# Mutating a minibinder against a Bacillus spore photoproduct lyase family protein

Target, a spore photoproduct lyase family protein from Bacillus (possibly one domain): GKTRFRFSVNADYVIKNFEPGTSPLANRIEAAGKIARAGYPLGFIVAPIYLHEGWQDGYYHMFERLDAELPLDVRDDITFEFIQHRFTKPA

Starting minibinder: EEEEEEEEEVRLRVYFDPNGELNIEYEGEGDEEENEYFQQRIKRIQALAKEQASKESRSPLRHARKAFALFIFENQ

Predicted complex (target, then binder):
């Protein structure tokens, strides 16, 4: 299989406070793990990035959960996309 | 466009190619100095990964975390 499955992830704070009604991070990673164990390459999209209070720890924990829960077999073929919105009218 | 109230998406892709080399692709508009600075840092990160031809450098997650930090620094 050459089809890459892409999963949206973000810091727990962002999902809980800005994406109510959506799956928590742990469930998204569990789903990704199932797809990976079926032999499909994975991609993760972090969009948008929110620099909320505590964001450094929040995103650190997101990466640590990914590292802890994904099968080792897929680690060499993961892609990441990070998307941030910037104000384009500088001084 | 830089004179208008447009939000610009800035995108960073991080992956290892089939040779095991780290690739970081930056896509953004209207920020030539930041793009040059970021490209310089990408070259540095890739050179370090190449020097560490050990198996440790094959962790996409660890490199993605480092690239994420660089991306945030560049776009603050």
């Amino acid at each position: 299989g050459k089809t890459r499955f892409r999963f949206s992830v973000n810091a727990d704070y962002v999902i809980k406070n800005f994406e109510p009604g959506t799956s928590p991070l742990a469930n998204r990673i569990e789903a990704a793990g199932k797809i990976a164990r079926a032999g499909y390459p994975l991609g993760f999209i972090v969009a948008p990035i929110y620099l909320h209070e505590g964001w450094q720890d929040g995103y650190y924990h997101m990466f640590e959960r990914l590292d802890a829960e994904l099968p080792l077999d897929v680690r060499d073929d993961i892609t990441f996309e990070f998307i941030q919105h910037r104000f384009t009218k500088p001084a | 466009e830089e004179e208008e109230e447009e939000e610009e998406e800035v995108r960073l892709r991080v992956y290892f190619d089939p040779n095991g080399e780290l690739n970081i692709e930056y896509e953004g508009e209207g920020d030539e100095e930041e793009n040059e600075y970021f490209q310089q840092r990408i070259k540095r990160i890739q050179a370090l990964a190449k020097e560490q031809a050990s198996k440790e450098s094959r962790s996409p997650l660890r490199h993605a975390r480092k690239a994420f930090a660089l991306f945030i620094f560049e776009n603050q």

Nothing was measured in the lab, so every structure and outcome here is a computational prediction.

## Candidate 1: E34L/F68S

Predicted affinity for E34L/F68S went down, so the starting design remained the template, the best design so far. Binder Glu34, in helix 1, had formed a salt bridge with target Arg86, and Phe68, in helix 2, had rested against target Ile49, Tyr59, Phe63 and Phe82. The variant could not be placed reliably, but losing either the charge or the aromatic ring may have hurt.

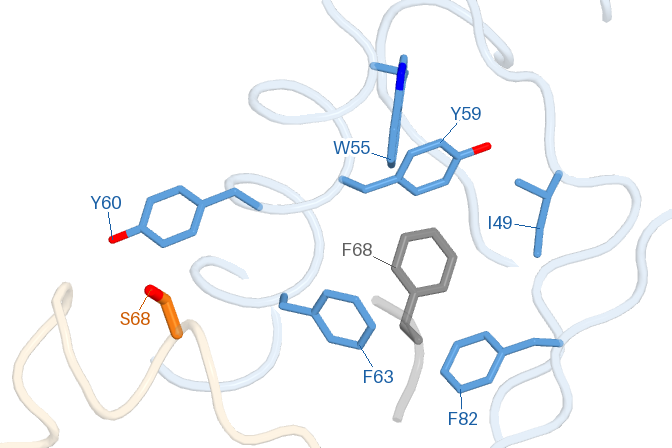
F68S overlaid on the earlier pose, with the old side chain gray, the new one orange, and target residues including Ile49, Tyr59, Phe63 and Phe82 blue. In every panel, a dashed line is a polar contact in that particular model; the text counts only contacts that most of the models share.

## Candidate 2: N75A

N75A looked like neither a better nor a worse predicted binder than the template and was not kept. Shortening this helix 2 residue removed its contact with target Arg86, which appeared dispensable.

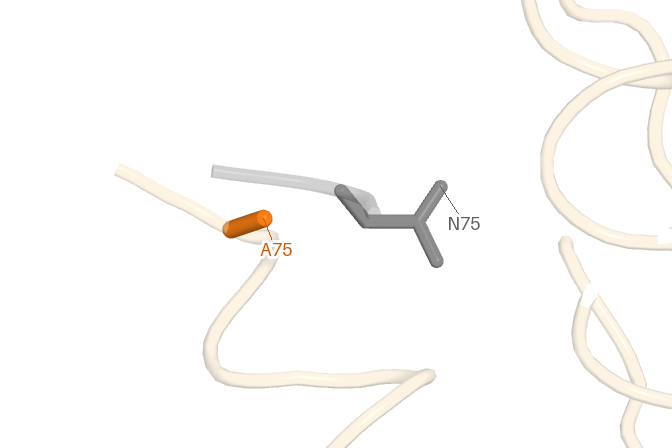
N75A, with the old binder overlaid on the new pose and no target residue near enough to draw.

## Candidate 3: V10I/F68L

Judged against the template, the modelled hold of V10I/F68L was neither firmer nor looser. In strand 1, binder Ile10 preserved valine's backbone hydrogen bond to target Gln84 and its contact with Arg86. Binder Leu68 reached only target Phe82, and Arg13 lost its salt bridge to target Glu81. A smaller hydrophobic residue seemed tolerable at 68, but the template stood.

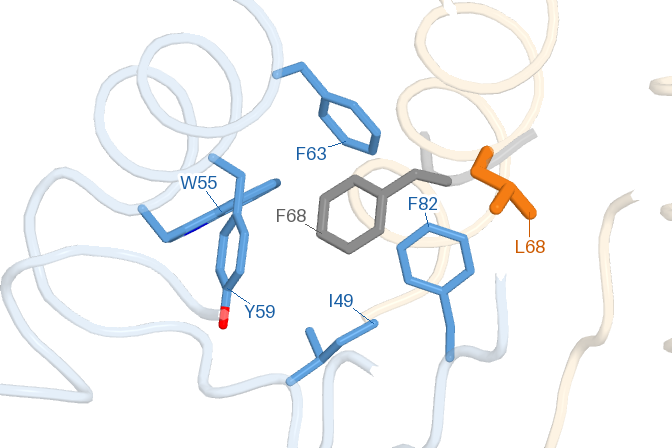
F68L beside target Ile49, Trp55, Tyr59, Phe63 and Phe82.

## Candidate 4: R65I

Predicted affinity for R65I stayed about the same, and it was set aside. Binder Arg65, in helix 2, had touched target Tyr60 and Phe63 and paired with Glu64. Isoleucine retained only Phe63, suggesting that the salt bridge added little.

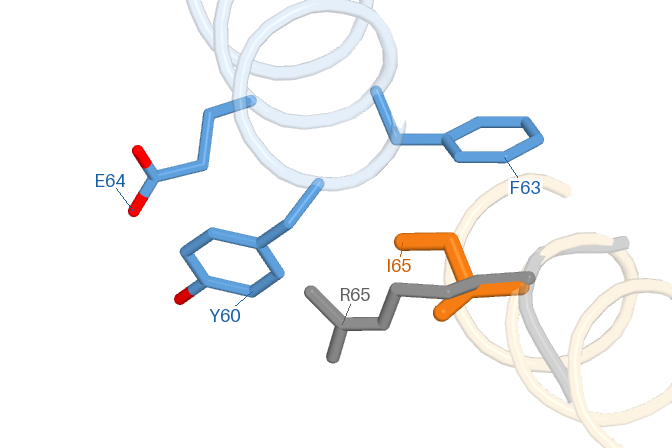
R65I near target Tyr60, Phe63 and Glu64.

## Candidate 5: E6D/P60A

E6D/P60A was predicted to bind about as well as the template and was not adopted. Binder Asp6 kept the backbone hydrogen bond to target Thr88. In helix 2, Pro60 had leaned on target Arg75 and Asp76; alanine still touched Asp76 and bonded to the Arg75 backbone, perhaps an even trade.

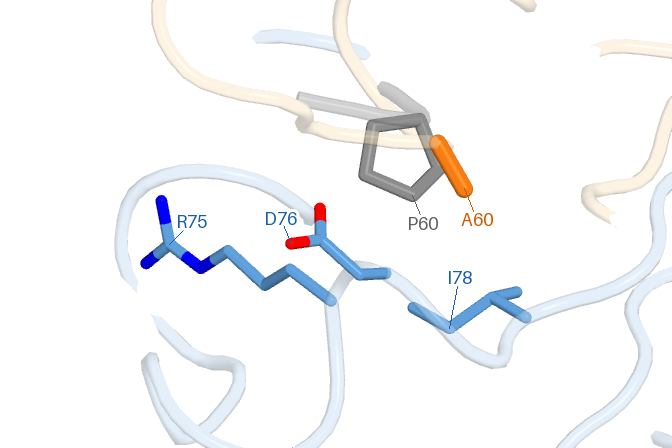
P60A beside target Arg75, Asp76 and Ile78.

## Candidate 6: K50R/L61I

The modelled hold of K50R/L61I was firmer, and it became the template. Binder Leu61, in helix 2, had contacted target Leu66, Asp67 and Phe80. Isoleucine, which branches closer to the backbone, added Phe63, Arg75 and Ile78, although binder Arg13 lost its salt bridge. Position 50, in helix 1, made no lasting contact either way, so Ile61 was the likelier cause, though it was not tested alone.

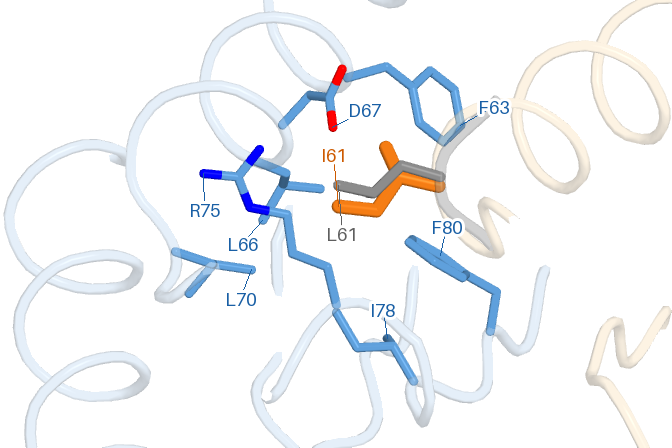
L61I among target Phe63, Leu66, Asp67, Arg75, Ile78 and Phe80.

## Candidate 7: E7Y/V14A

Predicted affinity for E7Y/V14A fell sharply, and the pair was dropped. Binder Tyr7 gave up glutamate's hydrogen bond to target His85 and lay against Phe87 and Lys89. Binder Ala14 lost valine's backbone bond to target Phe80, while Val10 and Leu12 lost theirs to target Gln84 and Phe82. This unzipping of the paired strands probably explained the fall, though either mutation could have caused it.

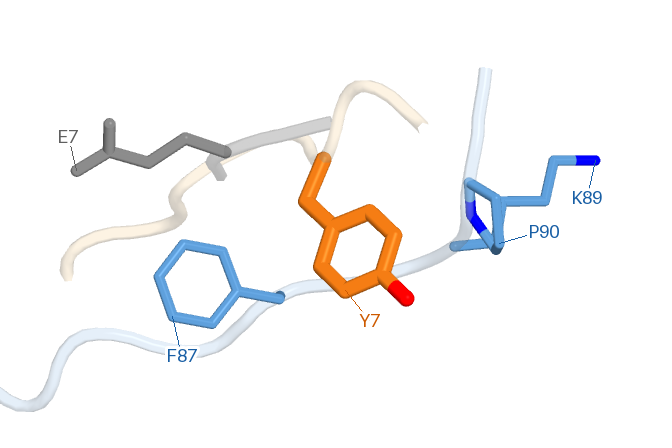
E7Y near target Phe87, Lys89 and Pro90, with the old binder overlaid on the new pose.

## Candidate 8: E4Q/E7L

E4Q/E7L looked level with the template in predicted binding and was not kept. Binder loop position 4 only grazed the target in either form. Leu7 lost the hydrogen bond to target His85 but touched Arg86 and Phe87, so that bond seemed replaceable.

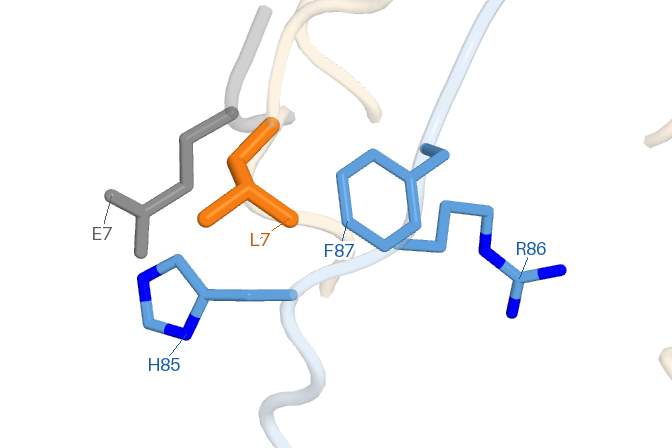
E7L beside target His85, Arg86 and Phe87.

## Candidate 9: L12N/A64Y

Judged against the template, the modelled hold of L12N/A64Y was far looser, and it was discarded. Binder Leu12 in strand 1 and Ala64 in helix 2 had both covered target Phe82. Polar Asn12 lost that packing and its backbone bond, while Tyr64 lay against target Ile78, Thr79 and Phe80, hydrogen bonding to the Ile78 backbone. Added polarity, added bulk or both may have spoiled a snug hydrophobic fit.

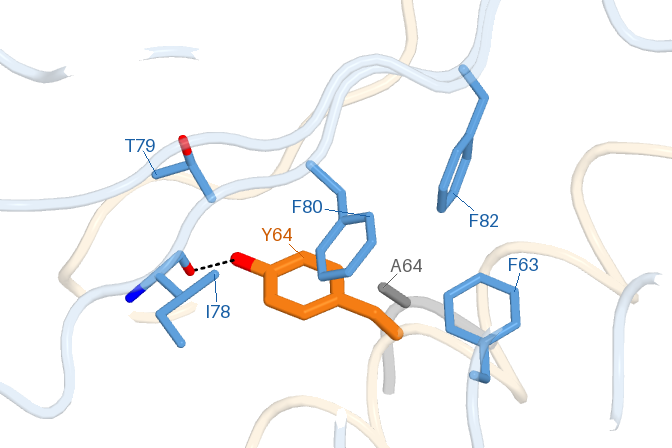
A64Y among target Phe63, Ile78, Thr79, Phe80 and Phe82.

## Candidate 10: R58H

Predicted affinity for R58H went down, so arginine stayed. From a binder loop, Arg58 had hydrogen bonded to the backbone of target Asp76. Histidine, probably too short to reach, made no consistent contact.

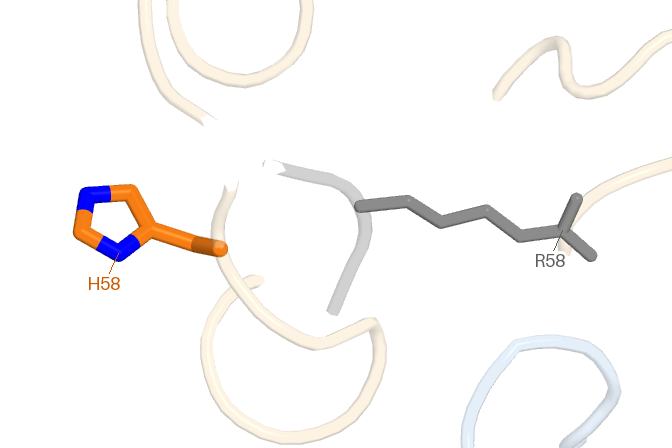
R58H, with the old binder overlaid on the new pose and no target residue close enough to show.

## Candidate 11: E7G/E9H/Y15I/I61Q

E7G/E9H/Y15I/I61Q looked like a much worse predicted binder than the template and was rejected. Along the binder strand, Gly7 lost its contacts, His9 kept target Ile83 but not His85, and Ile15 still touched target Thr79. Binder Glu6 also lost its backbone bond, and Gln61 retained only target Leu66 and Asp67. Flexible glycine in the strand and polar glutamine at a largely hydrophobic site were both plausible causes.

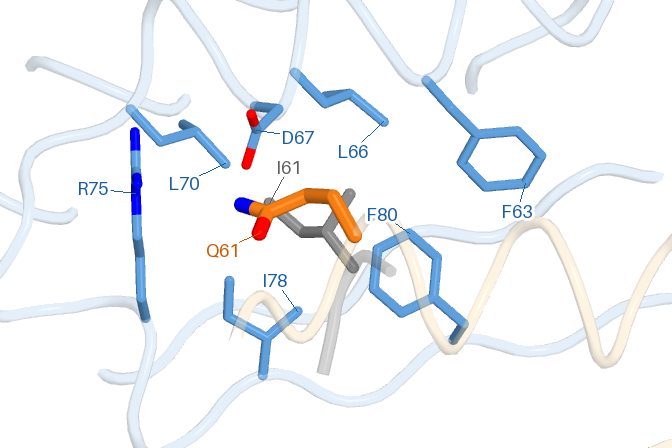
I61Q near target Phe63, Leu66, Asp67, Ile78 and Phe80.

## Candidate 12: I61L/F71T

The computed hold of I61L/F71T was looser, leaving the template unchanged. Restoring binder Leu61 gave up target Phe63, Arg75 and Ile78, while position 71 in the same helix only brushed the target before and after. This fitted a preference for isoleucine at 61, without excluding a cost from F71T.

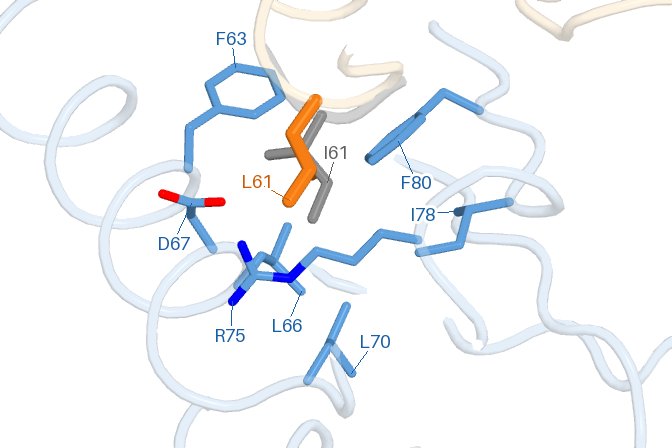
I61L among target Phe63, Leu66, Arg75, Ile78 and Phe80.

## Candidate 13: P60N/R65M

Predicted affinity for P60N/R65M went down, and neither mutation was kept. Binder Asn60 gained a hydrogen bond to the target Ile78 backbone but lost proline's contacts with Arg75 and Asp76. Met65 still touched target Tyr60 and Phe63, so position 60 was the likelier source of the loss.

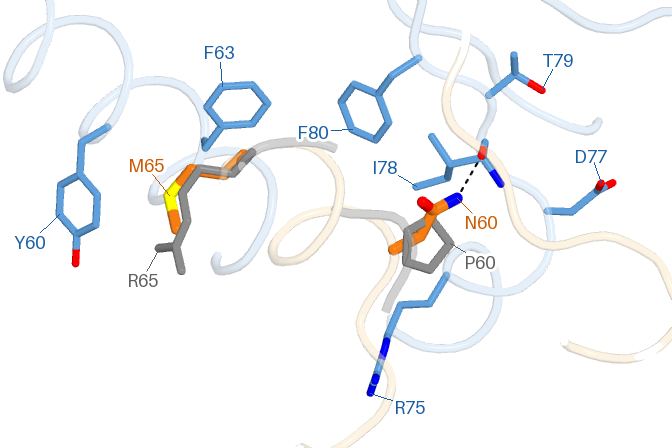
P60N and R65M with target Tyr60, Phe63, Arg75 and Ile78.

## Candidate 14: A69F

A69F looked like a better predicted binder than the template and replaced it. Binder Ala69, in helix 2, had made no stable contact, whereas phenylalanine reached target Trp55, Gln56, Tyr59 and Tyr60. The gain belonged to this single mutation and probably came from covering an unused aromatic patch.

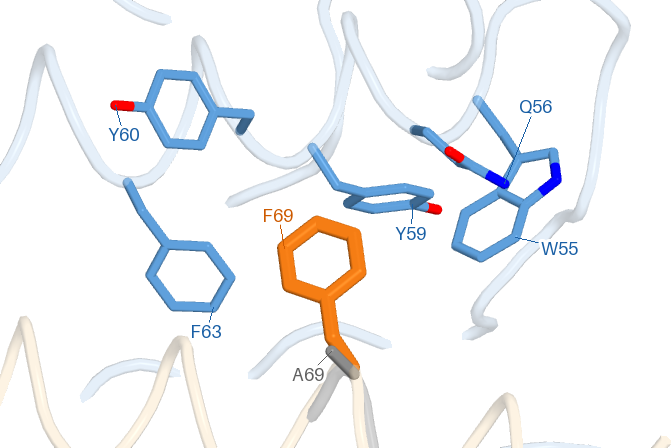
A69F against target Trp55, Gln56, Tyr59 and Tyr60.

## Candidate 15: E8F/F16Y/E32P/E34Y

Judged against the template, the modelled hold of E8F/F16Y/E32P/E34Y was firmer, and all four mutations were carried forward. Binder Glu8 and Glu34 had both formed salt bridges with target Arg86. Phe8 kept its backbone bond and lay across target Arg86, Phe87 and Thr88, while Tyr34 only grazed Arg86. Binder Asn75 gained a backbone hydrogen bond to that arginine, and positions 16 and 32 had no regular target contact. New packing may have outweighed the lost charge pairs, but no mutation was isolated.

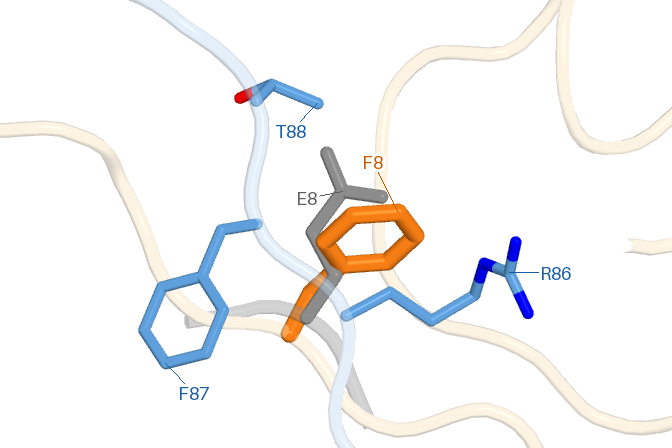
E8F beside target Arg86, Phe87 and Thr88.

## Candidate 16: E3M/F8I

Predicted affinity for E3M/F8I stayed about the same, and the template stood. Binder loop position 3 lost only glancing contacts. Ile8 preserved the backbone bond and still touched target Arg86 and Thr88, suggesting that a ring was not required.

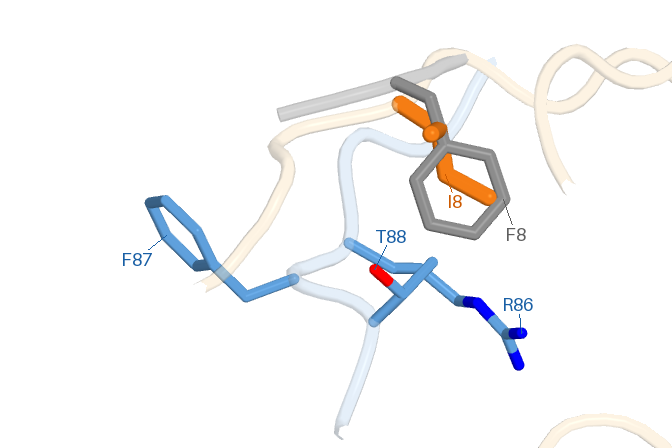
F8I beside target Arg86, Phe87 and Thr88.

## Candidate 17: E6S/R11E

E6S/R11E looked neither better nor worse in predicted binding and was not adopted. Binder Ser6 maintained the backbone bond to target Thr88. Glu11 still touched target Ile83 but replaced a salt bridge to Glu81 with neighbouring like charges. The contacts did not clearly explain why this cost so little.

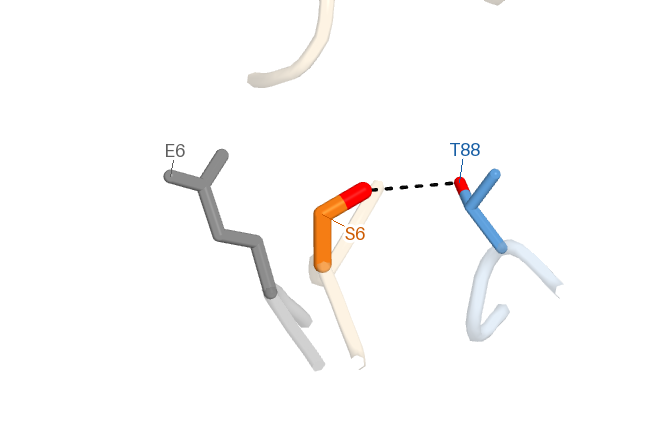
E6S next to target Thr88.

## Candidate 18: V10S/N75A

The modelled hold of V10S/N75A was firmer, and it became the template. Binder Ser10 kept only the backbone bond to target Gln84, and Ala75 lost the bond to target Arg86. Meanwhile binder Phe71 settled against target Phe82 and Gln84, gaining a backbone hydrogen bond to the latter. The smaller side chains may have let helix 2 move closer. N75A alone had been neutral, but on an earlier template, so the credit remained uncertain.

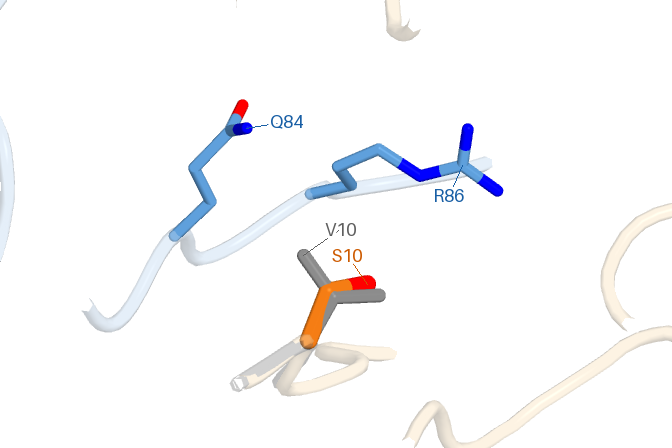
V10S beside target Gln84 and Arg86.

## E8F/V10S/F16Y/E32P/E34Y/K50R/L61I/A69F/N75A

Candidate 18 was the best overall, with a confidently modelled interface and far better predicted binding than the starting design.

Final sequence: EEEEEEEFESRLRVYYDPNGELNIEYEGEGDPEYNEYFQQRIKRIQALAREQASKESRSPIRHARKAFFLFIFEAQ

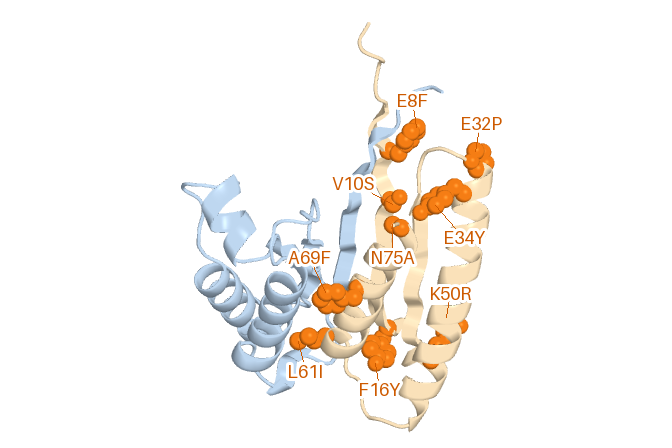
The final complex, with the target pale blue, the binder pale orange and side chains that differ from the start as orange spheres.

The predictions favored a binder strand whose backbone at positions 6, 8, 10, 12 and 14 paired with the target strand from Thr88 to Phe80. Side chains could vary at 6 and 11, while a hydrophobic residue suited 8 and serine suited 10 alongside Ala75. Binder Leu12, Val14 and small Ala64 were best left in place near target Phe80 and Phe82.

On binder helix 2, the predictions favored hydrophobic coverage: Ile61 near target Leu66 and Phe80, Phe69 on the aromatic patch around target Trp55 and Tyr59, phenylalanine or leucine at 68, and Phe71. Proline or alanine suited 60, and the preceding loop did better with long Arg58. Several salt bridges appeared expendable. The changes to avoid, mostly inferred from combined mutations, were those that unpaired the strand, added bulk at 64, or put polar side chains at 12, 60, 61 or 68.